# Reshaping a minibinder against Lactococcus arsenate reductase

The starting design was a 66-residue minibinder with three helices, and it had no dependable placement on its target, arsenate reductase from Lactococcus. The structures and changes in binding described here all came from computation, with nothing measured.

Target sequence: MIKVYFRGSCGSSRRAFSWFEKYNINVQKYQISKMTRSDLVKLLQLSDEGWKDIIKRPGKSSSEVRDAITYMELLSFNEALDFVLSHPYVLQTPIIIDGNNYLIGYNEDEIRKFLPKEYRRHRLLSE

Starting binder: MSEKDREAKRLFRRLLRRQARGRRLSAQEEDRIFKHVAERYPPDSDEELLRYVELMEEVEREYYAQ

The two are predicted to dock like this:
């Protein structure tokens, strides 16, 4: 089951939803503030660079976001989880999770990994 | 606590002692240890995955209390 964590003000989140609708793929939609501890740990486990892949870039962010990210460097693993869950504004959106697959942000090519094989086969046959 | 959880906790302790050597680990170092333990002893559920987070915290508290 595909989960999409989103922010209403996020254009990339809206593009991801439009893409899933276009291909008739059902997804579970959650506002980013609904991020769960287990999903956050899964994202860290799947990511190559950990928090760097999942949180906003400090150089492209407001001073409030930069200060939060700097503060996170002082935290233990469990404390960082607690902090992010209570400050979801530090997370990039959309966050798309399906089993052992994930995607952060909207990418027209990478999002195709969420297409099921039978769905692609069906589309070709239906013209 | 399951035997798998005990084995995971022992591995957390071993890796922490090897890498930390008395200093505080960075978030990236902690993440790498977590990934290593989860690869060696794969959690069977979200509940067990979160338990591993708690086990790592316990190991850290024990290590730095000495």
């Amino acid at each position: 089951m595909i989960k999409v964590y989103f922010r209403g003000s996020c254009g990339s989140s809206r593009r991801a939803f439009s893409w899933f609708e276009k291909y008739n793929i059902n997804v579970q939609k959650y506002q980013i503030s609904k991020m769960t501890r287990s999903d956050l740990v899964k994202l860290l486990q799947l990511s190559d660079e950990g928090w760097k892949d999942i949180i906003k870039r400090p150089g492209k962010s407001s001073s409030e976001v930069r200060d939060a990210i700097t503060y996170m460097e002082l935290l233990s693993f469990n404390e960082a989880l607690d902090f992010v869950l209570s400050h979801p504004y530090v997370l990039q959106t959309p966050i798309i999770i399906d089993g052992n697959n994930y995607l952060i942000g909207y990418n027209e090519d990478e999002i195709r990994k969420f297409l099921p094989k039978e769905y692609r086969r069906h589309r070709l046959l239906s013209e | 606590m399951s035997e798998k959880d005990r084995e995971a906790k022992r591995l957390f302790r071993r890796l922490l002692r090897r890498q930390a050597r008395g200093r505080r680990l960075s978030a990236q170092e902690e993440d790498r240890i977590f990934k290593h333990v989860a690869e060696r002893y794969p959690p069977d559920s979200d509940e067990e995955l979160l338990r591993y987070v708690e086990l790592m915290e316990e190991v850290e508290r024990e290590y730095y209390a000495q």

Each mutant was built from, and compared with, the best design up to that point, called the working design. Mutations are always in the binder.

## 1. Asp46→Tyr

Placing tyrosine at position 46, in helix 3, was inferior by the score. Trading a small acid for an aromatic ring left the binder's position uncertain, so no contact could explain the result.

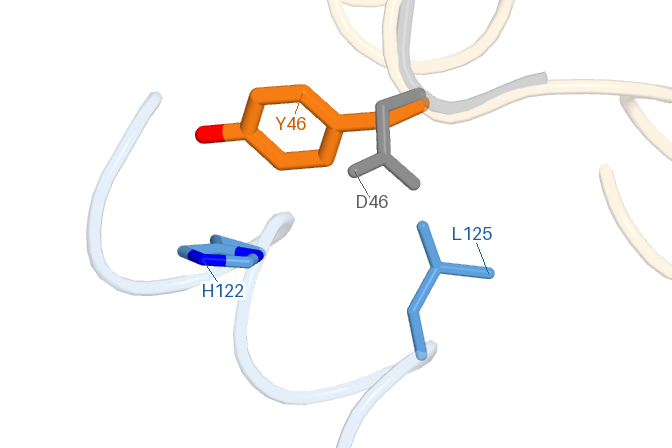
Asp46→Tyr near target His122 and Leu125, with the old binder overlaid on the new pose; old side chains are gray, new ones orange and target residues blue. Throughout, dashed lines are the polar contacts of just the one model drawn; a bond that most other predictions lack is treated as absent in the text.

## 2. Arg24→Leu and Leu50→Ile

This pair came out behind in the prediction. It removed a positive charge from a loop and put a β-branched side chain in helix 3. The pose stayed unresolved, and neither mutation could be singled out.

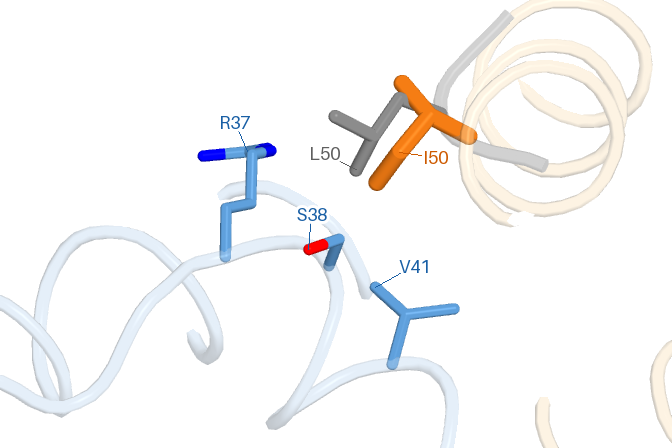
Leu50→Ile beside target Arg37, Ser38 and Val41.

## 3. Lys35→Ala

Predicted affinity was lower with alanine at position 35. Helix 2 lost a long, charged side chain, but there was no reliable interface in which to trace the effect.

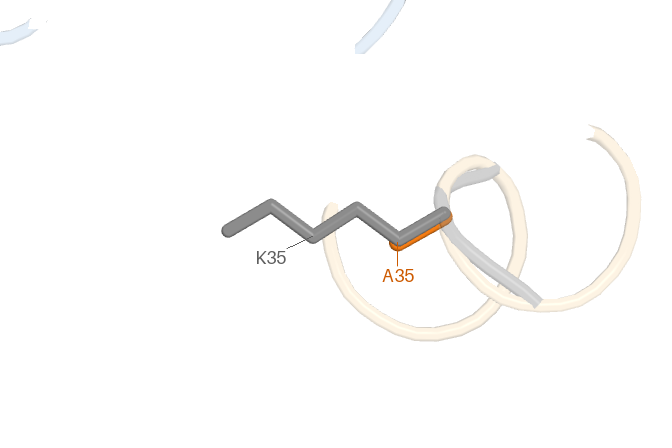
Lys35→Ala, with the old binder overlaid on the new pose and no target residue close enough to draw.

## 4. Lys35→Arg

Arginine at the same position also came out behind in the prediction. Keeping the positive charge was apparently not enough, and the binder still did not settle.

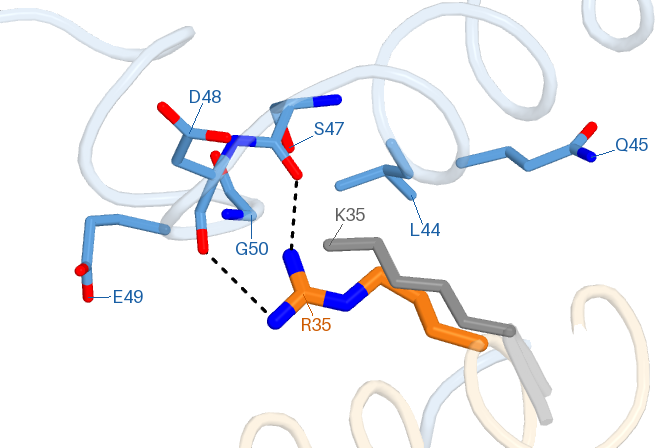
Lys35→Arg near target Leu44, Gln45 and Ser47 through Gly50.

## 5. Asp46→Glu and Glu57→Leu

Together, these helix 3 mutations were inferior by the score. One lengthened an acid and the other made an acidic position hydrophobic. With placement still doubtful, the cause was unclear.

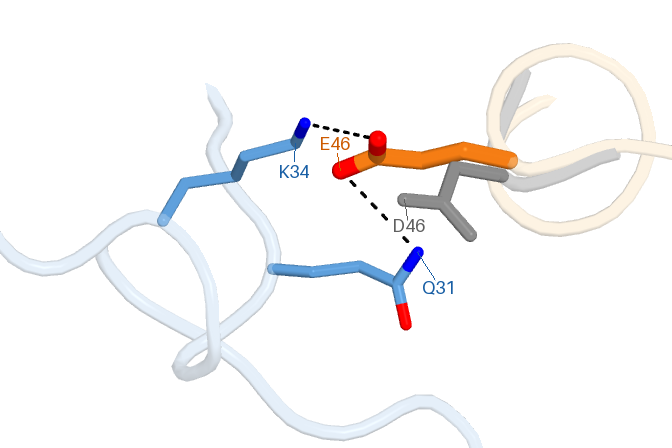
Asp46→Glu near target Gln31 and Lys34, with the old binder overlaid on the new pose.

## 6. Leu49→Tyr

Tyrosine at position 49 lowered predicted affinity. The larger, more polar side chain on helix 3 yielded no trustworthy pose, and the starting sequence remained the working design.

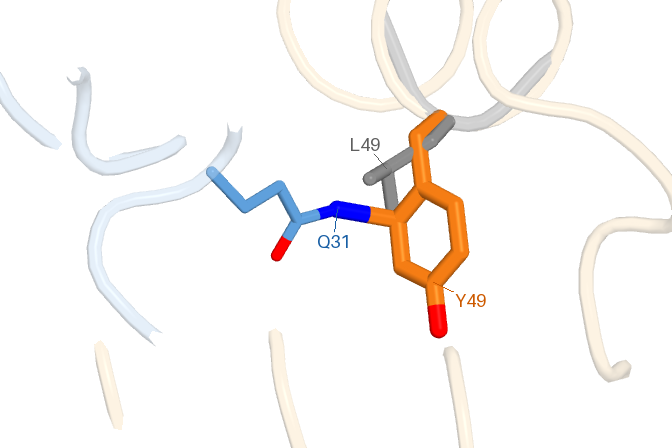
Leu49→Tyr near target Gln31, with the old binder overlaid on the new pose.

## 7. Ala27→Val

With valine at position 27, the modelled interface improved. The binder now took up a defined position, with this helix 2 residue grazing target Trp51 and Leu75. Extra hydrophobic bulk may have suited those nonpolar neighbours, though such light contact hardly explained the whole change. Val27 was carried forward.

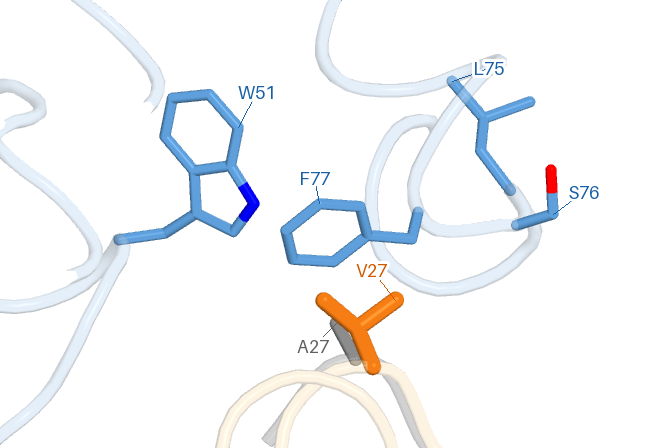
Ala27→Val among target Trp51, Leu75, Ser76 and Phe77.

## 8. Glu54→Arg

Reversing this charge in helix 3 made predicted affinity much lower. Glu54 had only brushed target Asn78, yet with arginine the binder lost its defined pose. That faint contact did not account for so large an effect.

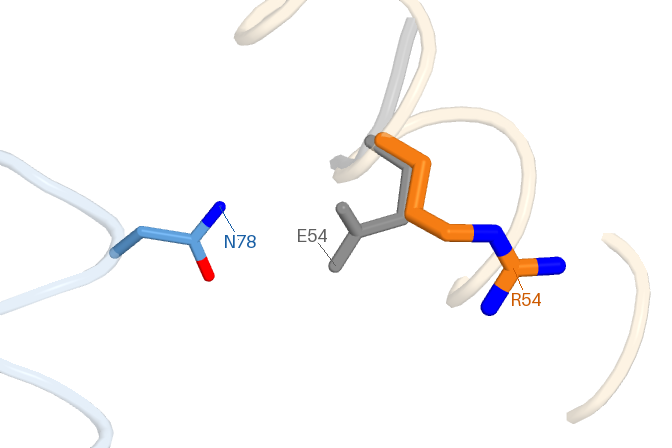
Glu54→Arg near target Asn78, with the mutant overlaid on the earlier design's pose.

## 9. Lys35→Ala

Retested alongside Val27, alanine at position 35 came out far behind in the prediction. Lys35 had hydrogen-bonded to the backbone of target Leu44 and Ser47 and rested against Gln45. Alanine has no side-chain donor, and the pose became uncertain, suggesting that the lysine helped anchor the binder.

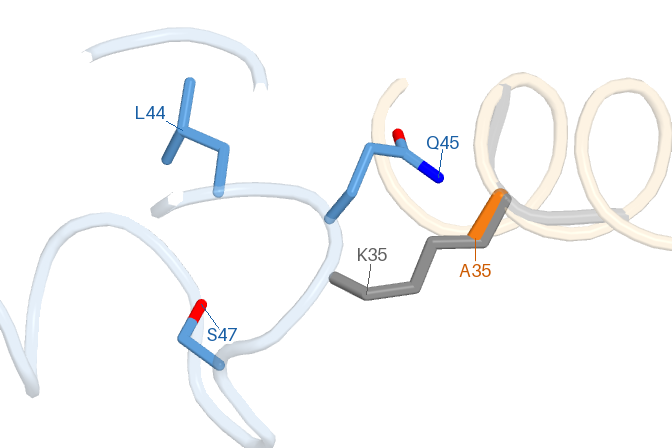
Lys35→Ala beside target Leu44, Gln45 and Ser47, with the mutant overlaid on the earlier design's pose.

## 10. Asp31→Gly

Glycine at position 31, in helix 2, was superior by the score. Asp31 had skimmed target Leu44, Gly50 and Phe77, whereas glycine only grazed Phe77. Binder Val27 gained contact with target Ala80, while binder Asp46 lost its packing against Ser38. Binder Lys35 gave up its Leu44 bond and Gln45 packing for hydrogen bonds to the backbone of Gln45 and Leu46.

Glycine usually costs helix stability, but removing an acid from beside nonpolar residues may have let the helix seat better. The working design kept Gly31.

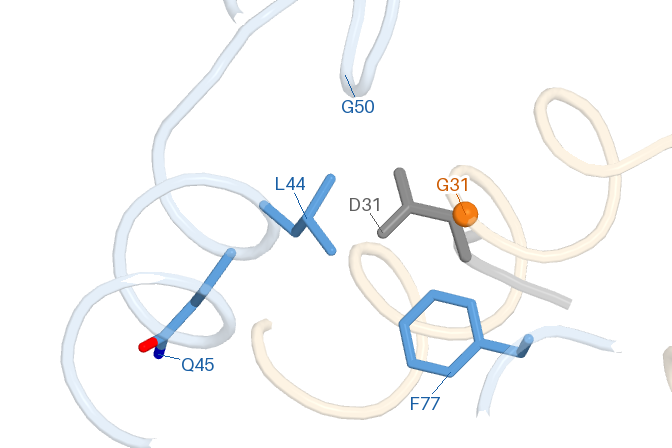
Asp31→Gly near target Leu44, Gln45, Gly50 and Phe77.

## 11. Glu57→Asp

Shortening this helix 3 acid raised predicted affinity. Aspartate still lay against target Asn78 but lacked glutamate's hydrogen bond to it, and binder Val27 lost contact with Ala80. The contacts offered no explanation for the gain. Asp57 was retained.

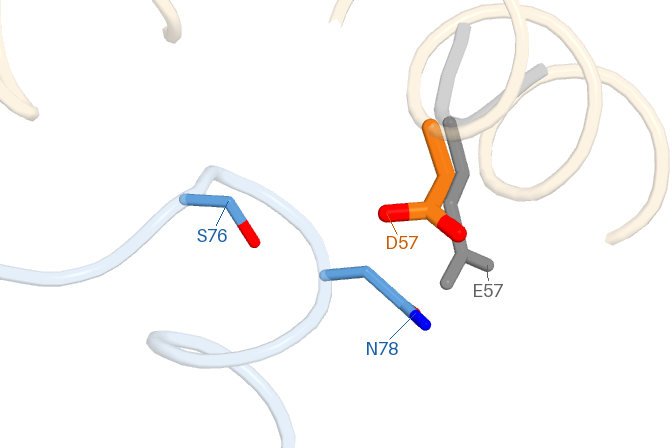
Glu57→Asp beside target Ser76 and Asn78.

## 12. Phe34→Trp

The modelled interface deteriorated sharply with tryptophan at position 34 of helix 2. Phenylalanine had sat against target Val41 and Phe77, and the larger ring added Leu44 and Gln45. However, binder Gln28 and Lys35 lost hydrogen bonds to the backbone of target Lys52 and Leu46, respectively. The extra bulk probably nudged the helix out of place.

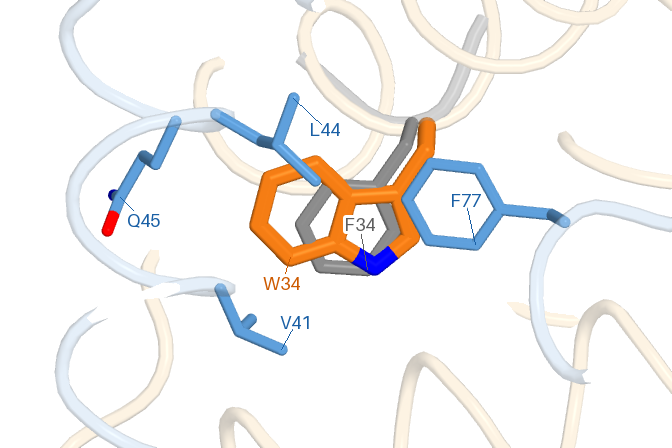
Phe34→Trp among target Val41, Leu44, Gln45 and Phe77.

## 13. Gln28→Phe, Phe34→Leu, Val53→Ile and Glu60→Ala

This combination was inferior by the score. In helix 2, Phe28 exchanged glutamine's hydrogen bonds to the backbone of target Glu49 and Lys52 for packing against Trp51, Ile55, Ile69, Met72 and Glu73. Leu34 kept Phe77 but lost Val41. In helix 3, Ile53 kept Val41 and Phe77 but lost Leu81, and Ala60 gave up a hydrogen bond to the Phe77 backbone.

Binder Val27 gained a backbone bond with target Glu73 and contacts with Phe77 and Ala80, while binder Leu50 left Ser38. The losses may have outweighed the new packing, but no single mutation could be blamed.

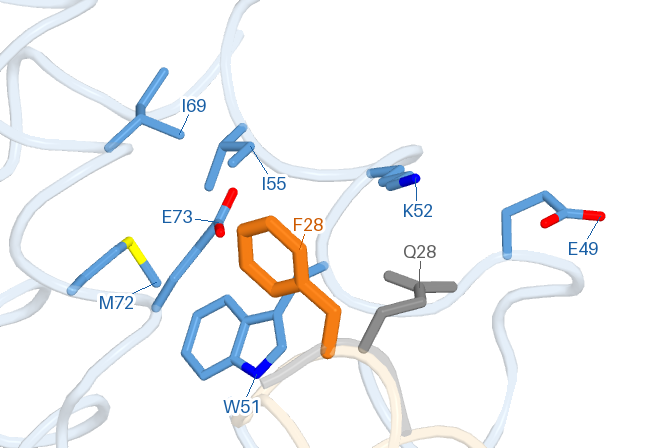
Gln28→Phe with target Glu49, Trp51, Lys52, Ile55, Ile69, Met72 and Glu73.

## 14. Leu50→Phe

Predicted affinity was much lower with phenylalanine at position 50 of helix 3. Leucine had nestled against target Arg37, Ser38 and Val41, and the ring lost Arg37. Elsewhere, binder Arg24 gained a hydrogen bond to the target Leu74 backbone, and binder Phe34 and Glu60 reached Gln45 and Ser76, respectively. The rigid ring may have fitted poorly and shifted the binder.

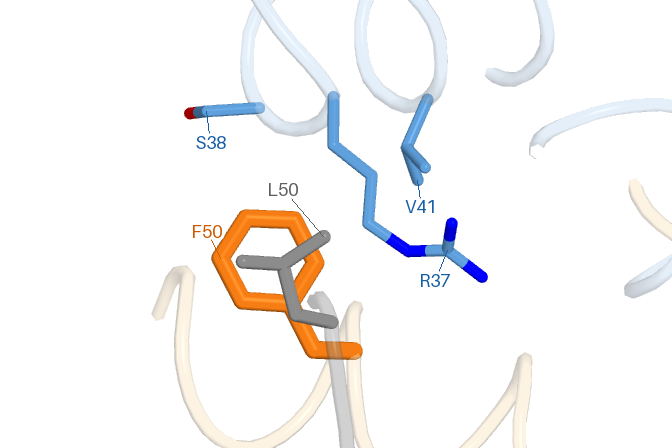
Leu50→Phe against target Arg37, Ser38 and Val41.

## 15. Val27→Pro and Asp46→Glu

These two mutations came out ahead in the prediction. Valine had been touching target Trp51, Met72 and Glu73, while proline met Glu73, Leu75 and Ala80. Asp46 had only grazed target Ser38 and Lys42, but the longer glutamate lay against Ser38 and hydrogen-bonded to it. Binder Phe34 also gained Gln45.

Proline is often tolerated at the start of a helix, and glutamate's reach plausibly helped, though their contributions could not be separated. Both entered the working design.

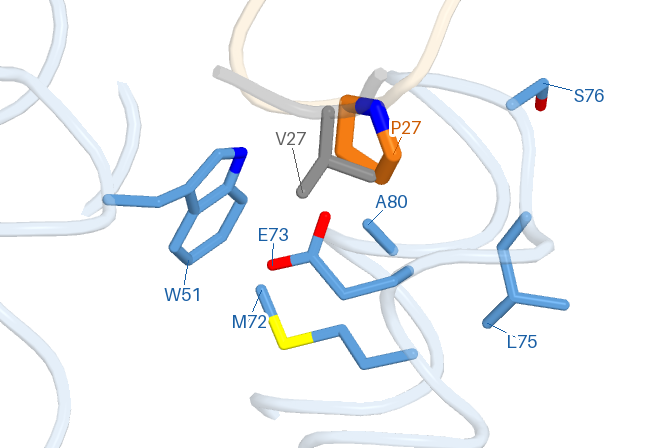
Val27→Pro among target Trp51, Met72, Glu73, Leu75, Ser76 and Ala80.

## 16. Pro43→Gln and Asp57→Leu

With this pair, the modelled interface deteriorated. Loop residue Gln43 hydrogen-bonded to target Gln45, which proline had only brushed, and binder Ala38 also met Gln45. Leu57, like aspartate, rested against target Asn78. The contacts did not explain the decline, though a looser loop or a hydrophobic group beside a polar amide could have contributed.

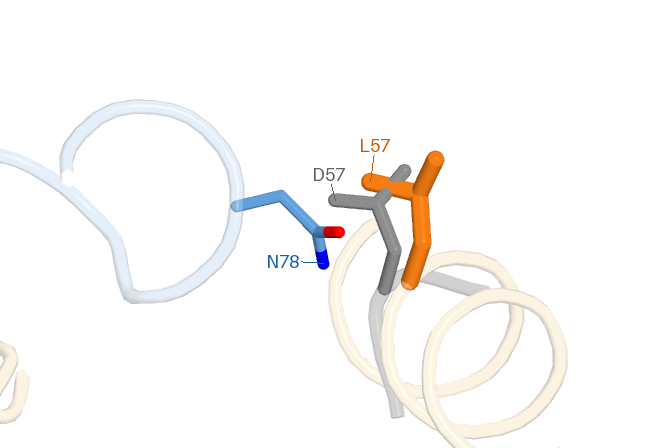
Asp57→Leu beside target Asn78.

## 17. Gln19→Leu, Pro27→Phe, Met56→Leu and Glu60→Ala

Predicted affinity was higher with this set. Phe27 kept proline's contacts with target Glu73 and Ala80, added Trp51 and Met72, and used its backbone to hydrogen-bond with Trp51 and the Leu75 backbone. Unlike proline, phenylalanine has a backbone NH to donate. Leu56 stayed against target Phe77, as methionine had. Ala60 lost glutamate's light touch on Ser76, and position 19, in helix 1, made no lasting contact either way.

Binder Gln28 swapped its hydrogen bonds to the backbone of target Glu49, Trp51 and Lys52 for packing against Trp51, and binder Glu30 gained Ser76. Phe27 was a plausible contributor but was not tested alone. All four mutations were kept.

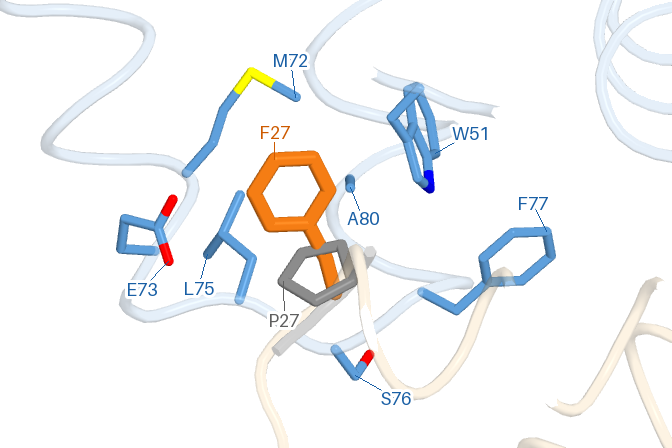
Pro27→Phe among target Trp51, Met72, Glu73, Leu75, Ser76, Phe77 and Ala80.

## The final design

Mutant 17 was the best overall, far ahead of the start in the prediction and with a confidently modelled interface. It carried Gln19→Leu, Ala27→Phe, Asp31→Gly, Asp46→Glu, Met56→Leu, Glu57→Asp and Glu60→Ala.

Final binder: MSEKDREAKRLFRRLLRRLARGRRLSFQEEGRIFKHVAERYPPDSEEELLRYVELLDEVAREYYAQ

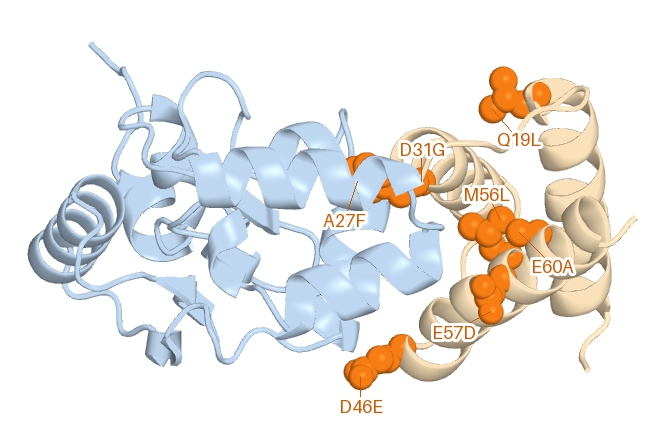
The final complex, with the target pale blue, the binder pale orange and side chains that differ from the start as orange spheres.

## What this target wants

The predictions favored a hydrophobic centre built from helices 2 and 3. Binder Phe34, Leu49, Leu50, Val53 and Leu56 covered the surface around target Val41 and Phe77. Position 27 suited a nonpolar residue facing target Trp51, Met72 and Ala80, with phenylalanine in the best design.

Around that centre, the models favored lysine at binder position 35, bonding to the backbone of target Gln45 and Ser47, with glycine at 31 and aspartate at 57. The best design also used glutamates at 46 and 30 to hydrogen-bond with target Ser38 and the Phe77 backbone, respectively.

The predictions argued against enlarging binder Phe34 to tryptophan or Leu50 to phenylalanine, replacing Lys35 with alanine or arginine, and putting arginine at 54. Leucine at 57 appeared only in pairs that fell behind, making it a less certain warning. Added contacts alone were a poor guide to predicted affinity, especially when existing ones were lost to make room.